Side-chain preferences of a minibinder against a PurT/PurK-like preATP-grasp domain

The target was a PurT/PurK-like preATP-grasp domain-containing protein from Bacteroidota, possibly represented by just one domain. Its site comprised a helix and neighbouring strands and loops, against which an 88-residue minibinder laid its first and third helices. Nothing was measured: all structures and outcomes were computed predictions.

Target sequence: MEQLVTSDFKLGIIAGGQLGKMLVLAASNWDVKTYILDADEHCPASTCCAGFVKGNQLNYDDVIRFGSLVDMITFEIENVNIEALKKLKSSGKKNLS

Starting binder: EEEEEEEEESEDDRREAIRVLIEIWHKVMKILRKNKDTKNVEEVVQKASKEVGKILKKSKVASPEVQRLAPILIQAVAFYIKDRNASQ

Predicted structure:
């Protein structure tokens, strides 16, 4: 039996600054795959995450696409497209503020 | 069959541990933002350690693994402040 999907938890982090990097490193001690959404491909967290997604956190489509890739979302920054977050929440995605 | 049930229970514990880690991380972020002008590394580290300790004490899911991650996050606070000081 190939790997159970339930054992491959994907945590999305919107913004990959030094604070996001802290979470990536802490989560790496578990089998938690961290994905970063940031406009800056050279952001601190990009060097250590499981996946980097270049995008703008204020852009609705970028946030929706990012949310569809992961199981849970949290945020390093406060300025994120609110309508996209509401849409993801209504579709069952668990958003952490 | 029993292995599948144990995996599901372990996954639920992992998700809760991840939530605790994220709660700690959010608290740390709040402390760092409230102290954005503070250059004294030890002062901010002590504030973060105190708040993280409160979260761990309240947590019913706080496994040894979660408790080991808290010092890692606290050490990262020190690096964050040092890097911020160098960037100003």

Each variant was built from, and compared with, the best design so far, called the parent. All mutations were in the binder.

1. R19H, L21F and M29L altered the first helix, where Arg19 touched target Met72, Leu21 lay against target Leu23, Ala26, Ala27 and Trp30, and Met29 met target Leu19 and Glu76. The predicted outcome was a large loss of affinity. No reliable binding arrangement emerged; phenylalanine may have crowded the space around the target's alanines.

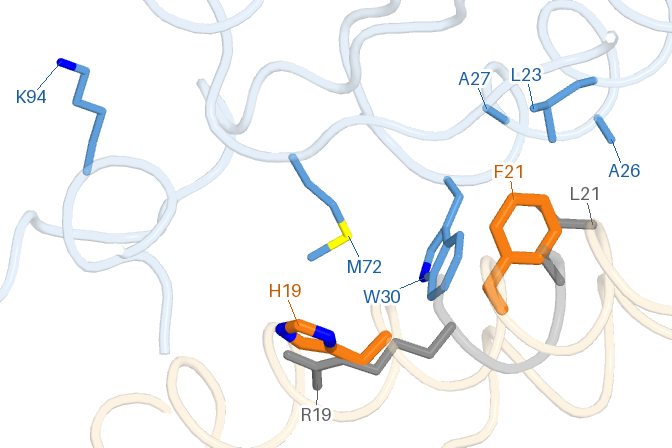
L21F and R19H near target Ala26, Trp30 and Met72, with old side chains gray, new ones orange and target residues blue. Throughout, dashed lines are the polar contacts of just the one model drawn; the discussion ignores those that don't recur across predictions.

2. I18L, L21I and R33D came next. Ile18 contacted target Phe9, Trp30 and Val32, while Arg33 hydrogen-bonded to the target's Glu76 backbone. Binding was expected to be far weaker than the parent's. The binder could not be placed confidently; aspartate may have been repelled by Glu76, and the swapped isomers may have fitted poorly.

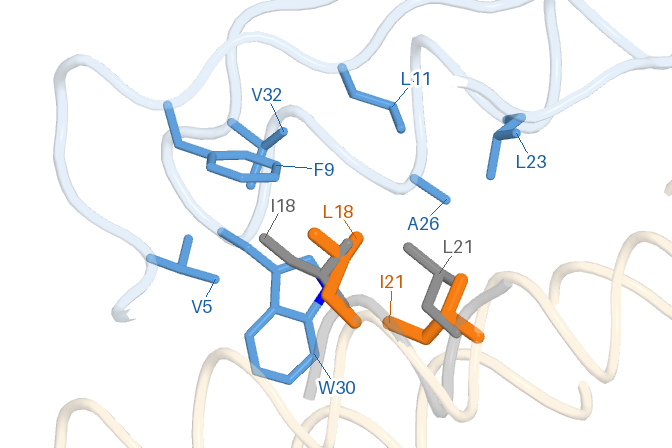
I18L and L21I near target Phe9, Leu23, Trp30 and Val32.

3. R19F accompanied W25V, V66Y and L69V. Trp25 hydrogen-bonded to the target's Leu19 backbone and covered target Leu19, Leu23 and Thr74 through Glu76; Val66 and Leu69 touched target Trp30. The set was predicted to weaken binding severely. The pose became uncertain, plausibly because valine offered neither the indole's broad surface nor its hydrogen-bond donor.

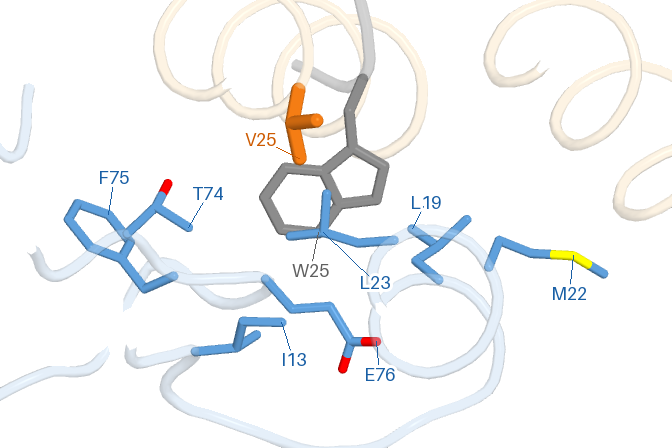
W25V near target Leu19, Leu23, Thr74 and Phe75.

4. E11L, I22V and L69A were combined. Glu11 had no steady partner, Ile22 contacted target Leu11, Thr74 and Leu96, and Leu69 contacted target Ala26, Asn29 and Trp30. Predicted affinity rose, and this variant became the parent. The binder's Leu11 grazed target Thr6, Val22 retained target Leu11 and Thr74, and Ala69 retained target Ala26. Binder Arg14 gained a salt bridge to target Asp31, and Ile18 reached target Met72, suggesting that smaller side chains let the helices settle better.

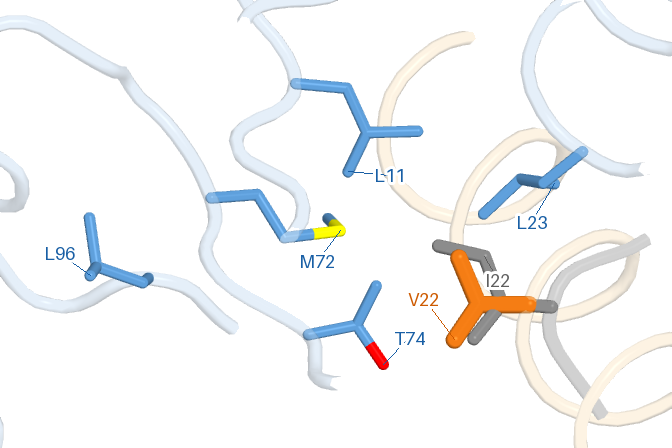
I22V near target Leu11, Thr74 and Leu96.

5. E7G, I18L and E65V changed residues resting on target Thr6, the patch around target Phe9, and target Trp30, respectively. Binding was expected to decrease relative to the parent. Val65 kept its contact, but Gly7 lost Thr6 and Leu18 lost target Leu11, hinting that isoleucine's branching suited this patch better.

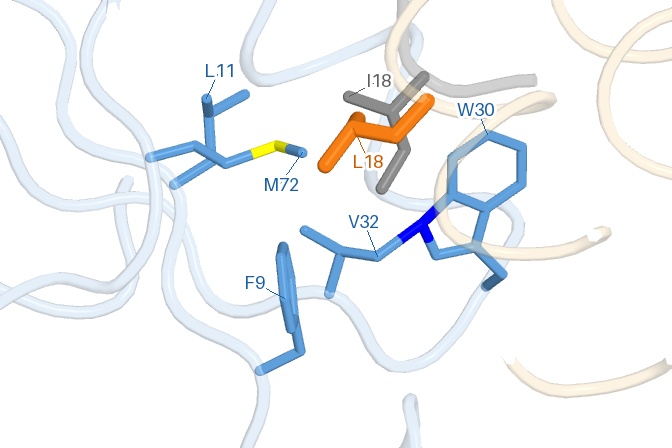
I18L near target Phe9, Leu11, Trp30 and Val32.

6. L21M was joined by L73D and Y80N. Leu73 lay on target Met22 and Ala26, and Tyr80 on target Gln18 and Leu19. The prediction was a steep loss of affinity. The binder shifted, leaving Met21 with only target Trp30, Asn80 with only target Leu19, and Asp73 without a steady partner. A carboxylate was probably ill-suited to this nonpolar face.

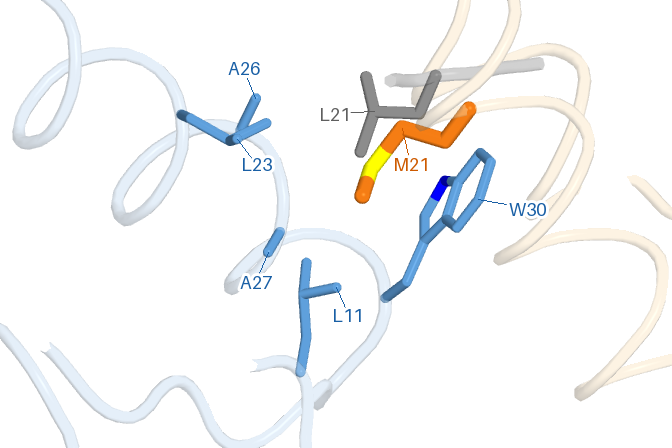
L21M near target Leu23, Ala27 and Trp30.

7. R14E, I18V, V22H and V28Y were introduced together. Arg14 bonded to the target's Thr6 backbone and Asp31, Val22 touched target Leu11 and Thr74, and Val28 grazed target Met22. Expected binding was much weaker than the parent's. No dependable pose was found; charge reversal beside Asp31 and crowding by histidine were both plausible causes.

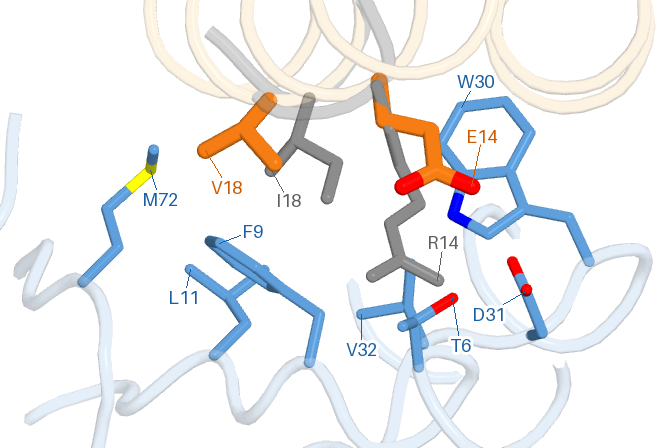
I18V and R14E, laid onto the parent's pose, near target Phe9, Trp30 and Asp31.

8. R19K, L21E and L73I altered a glancing contact with target Met72 and both leucines facing the target helix. They were predicted to weaken binding greatly. The complex was poorly defined, perhaps because glutamate brought a charge against target Leu23 and Trp30.

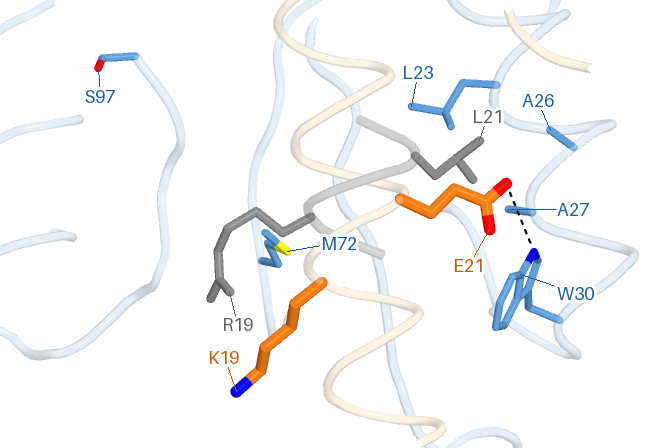
L21E and R19K near target Leu23, Trp30 and Met72.

9. I18Y, V28I and L73S changed one residue on the target's Phe9 patch and two beside target Met22. Modelled affinity fell. Tyr18 hydrogen-bonded to the target's Asp31 backbone but lost target Leu11 and Met72; Ile28 still only grazed Met22, and Ser73 lost contact. The binder moved, pulling Leu21 off target Leu23 and Ala27, so the new bond apparently did not repay the lost packing.

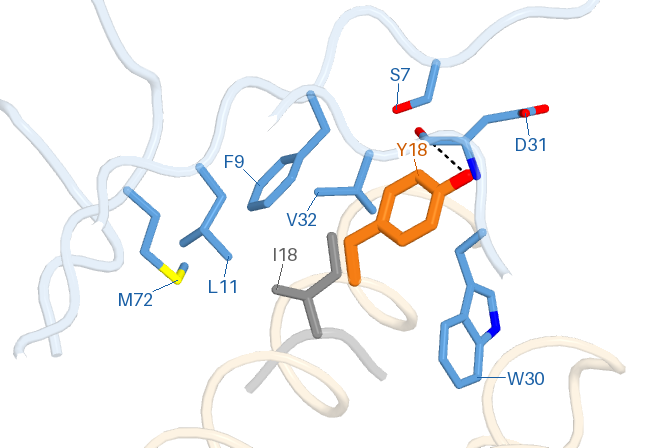
I18Y near target Phe9, Asp31 and Met72.

10. M29K, V77W and Y80F involved Met29, on target Leu19 and Glu76; Val77, which brushed target Met22; and Tyr80, on target Gln18 and Leu19. Binding was expected to decrease sharply. With no trustworthy pose, a charge beside Leu19 and excess bulk beside Met22 remained conjectures.

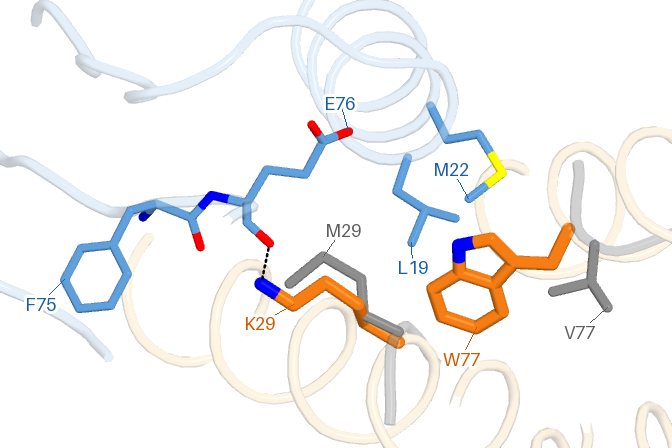
M29K and V77W near target Leu19, Met22 and Glu76.

11. V22Q and H26F, both facing target Thr74, were combined with E65R and Y80F. His26 supplied a hydrogen bond to that threonine. A large loss of affinity was predicted. The binder's placement was unresolved; phenylalanine could not make that bond, and glutamine may have been too polar beside target Leu11.

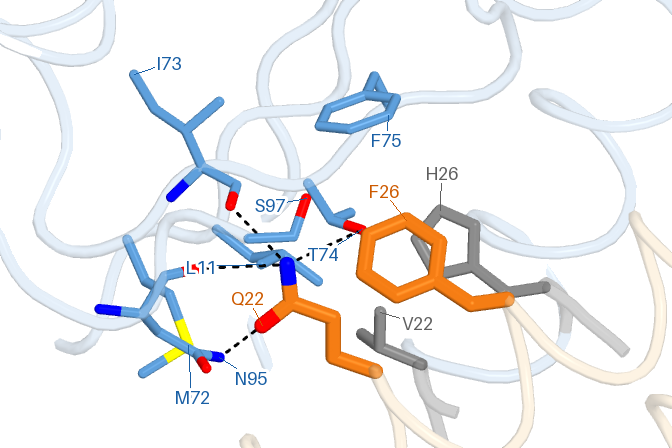
V22Q and H26F near target Leu11, Thr74 and Ser97.

12. R19K, L73R and Y80N revisited the contacts with target Met72, Met22 and Leu19, respectively. Expected binding fell far short of the parent's. No convincing complex formed in the model, possibly because arginine put a long, charged side chain against Met22 and target Ala26.

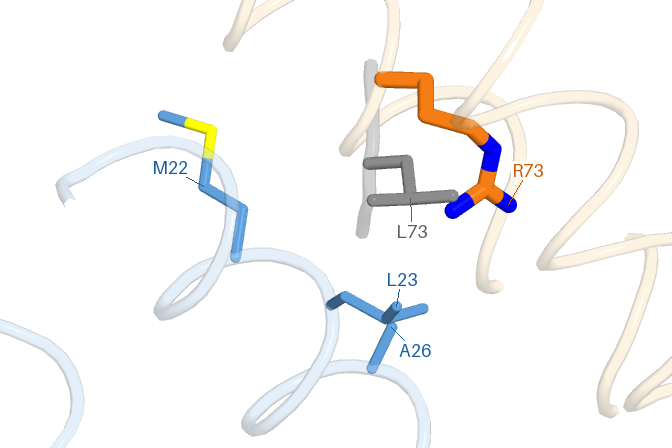
L73R near target Met22, Leu23 and Ala26.

13. H26Q, V66L and I72Q replaced residues contacting target Thr74, Trp30 and Ala26, respectively. They were predicted to strengthen binding, and all were carried forward. Gln26 kept the Thr74 hydrogen bond and added one to the target's Leu96 backbone, Leu66 stayed on Trp30, and Gln72 hydrogen-bonded to target Asn29. Binder Arg14 exchanged its salt bridge for a bond to the target's Asp31 backbone. The flexible amides probably suited the site's polar edges, although neither was tested alone.

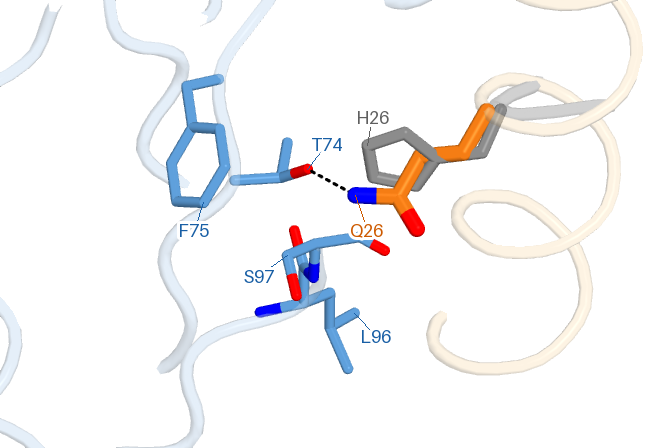
H26Q near target Thr74, Leu96 and Ser97.

14. R33P, L73Y and A76L altered the hydrogen bond to the target's Glu76 backbone and two residues lying on target Met22. Predicted affinity dropped heavily. The pose could not be established; proline lacked a hydrogen-bond donor, and the larger side chains may have collided with Met22.

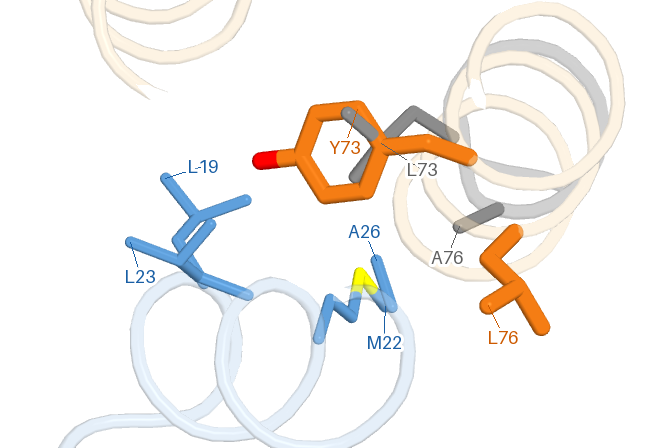
L73Y and A76L near target Met22 and Ala26.

15. I18V, S63T and E65K surrounded target Trp30, which Ile18 and Glu65 contacted and Ser63 brushed. Binding was expected to decrease. Val18 and Lys65 kept their predecessors' partners, Thr63 lost its faint contact, and binder Arg33 gained a salt bridge to target Glu78. These contacts did not explain the result.

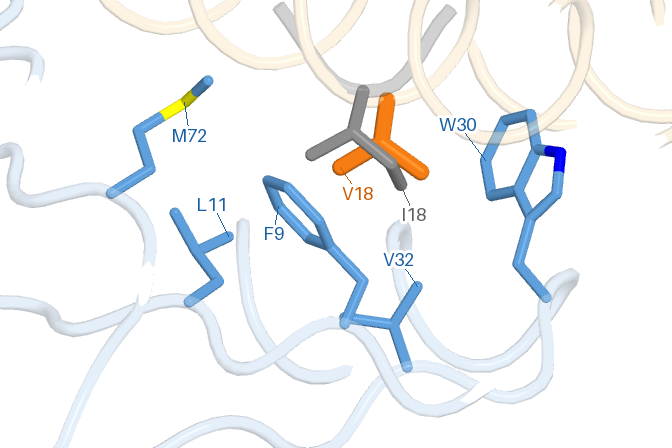
I18V near target Phe9, Trp30 and Val32.

16. R14K, L21Y, L32M and L66I followed. Arg14 bonded to the target's Ser7 and Asp31 backbones and, like Leu21 and Leu66, touched target Trp30; Leu32 grazed target Leu19. The predicted outcome was a major loss of affinity. Met32 settled on Leu19 and Ile66 kept Trp30, but Lys14 made only a salt bridge to Asp31, and Tyr21 lost target Ala27. Binder Ala69 and Gln72 lost contacts with the target helix, perhaps because tyrosine wedged the surfaces apart.

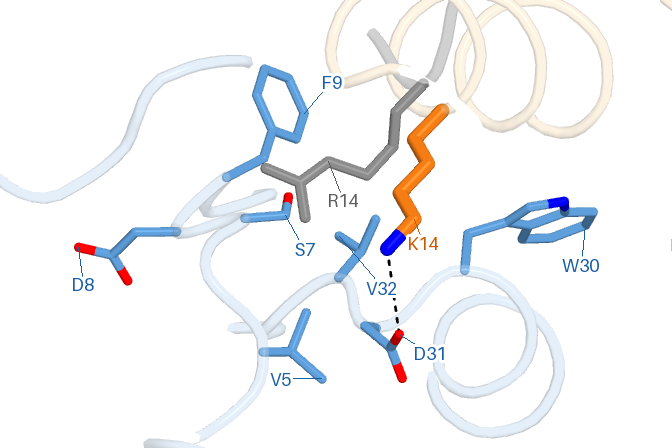
R14K near target Ser7, Trp30 and Asp31.

17. R15Y, R19L and L73A replaced residues resting on target Phe9, Leu96, and Met22 with Ala26, respectively. Expected binding was far below the parent's. Tyr15 kept Phe9, Leu19 of the binder touched target Met72, and Ala73 had no steady partner. Binder Leu21 also lost target Leu23. Alanine was probably too short to replace leucine's packing.

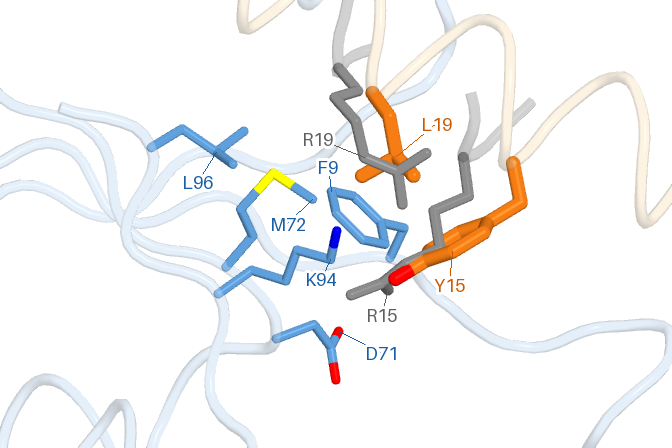
R15Y and R19L near target Phe9, Met72 and Leu96.

18. M29L, G53R, E65K and A76P were combined. Met29 touched target Leu19 and Glu76, Gly53 had no target partner, Glu65 touched target Asn29 and Trp30, and Ala76 touched target Met22. They were predicted to strengthen binding, and this variant became the parent. Each position kept its partners, with Arg53 still making no steady contact. Binder Leu32 now rested on Leu19, while Glu9 and Gln26 gained hydrogen bonds to Trp30 and the target's Phe75 backbone, suggesting a subtle reseating. M29L and E65K had both appeared in lower-ranked variants, showing how companions could obscure a mutation's effect.

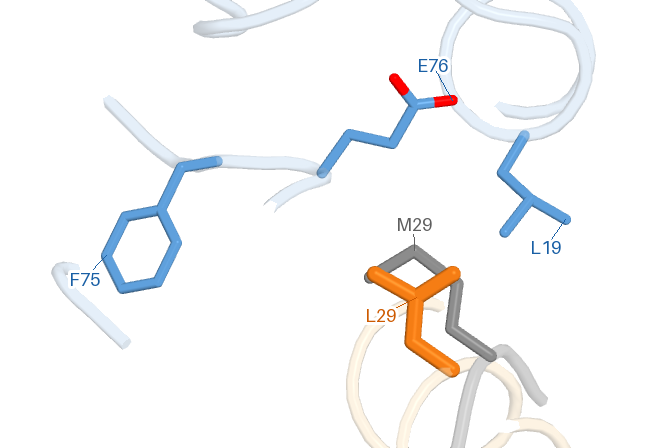
M29L near target Leu19, Phe75 and Glu76.

19. D12E, R14K and I18V changed a residue without target contacts and two bordering target Trp30. Modelled affinity fell. Glu12 remained unengaged, and Val18 kept its partners and added target Leu11. Lys14 retained the bond to the target's Ser7 backbone and formed a salt bridge to target Asp31, but lost Trp30 and the Asp31 backbone bond. Arginine's flat, multiply bonding guanidinium may have suited this loop better.

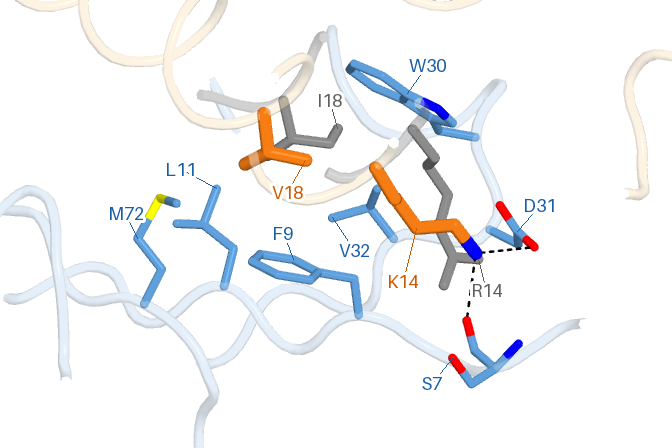
R14K and I18V near target Ser7, Phe9, Trp30 and Asp31.

The best design was variant 18, carrying E11L, I22V, H26Q, M29L, G53R, E65K, V66L, A69 in place of Leu69, I72Q and A76P. It had a confidently modelled interface and was predicted to bind far better than the start.

Final binder: EEEEEEEEESLDDRREAIRVLVEIWQKVLKILRKNKDTKNVEEVVQKASKEVRKILKKSKVASPKLQRAAPQLIQPVAFYIKDRNASQ

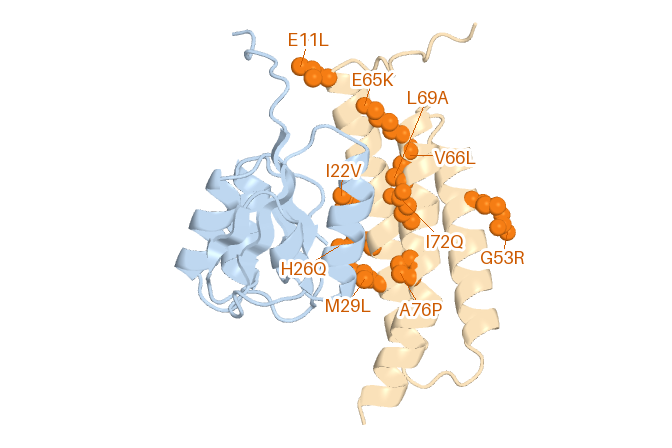
The final complex, with the target pale blue, the binder pale orange and side chains differing from the start as orange spheres.

Although mutations were always tested in groups, the predictions favored a closely fitted nonpolar core. Binder Ile18 covered target Phe9, Trp30 and Val32; Leu21 and Leu73 lay along the target helix; and Trp25, Leu29 and Tyr80 surrounded target Leu19. Every variant replacing Ile18, Leu21 or Leu73 ranked lower, even with similar side chains. Compact residues were favored at binder positions 22, 69 and 76, with Leu66 against target Trp30.

At the rim, the predictions favored hydrogen-bonding side chains: binder Arg14 toward the target's Ser7 and Asp31 backbones, Gln26 toward target Thr74, Arg33 toward target Glu76 and Glu78, and Gln72 toward target Asn29. They argued against charges or aromatic rings at binder positions 21 and 73, shortening Leu73, larger polar residues at 22, and acidic residues at 14 or 33. Replacing binder Arg19 also always accompanied a large predicted loss, although its sparse contacts did not reveal why.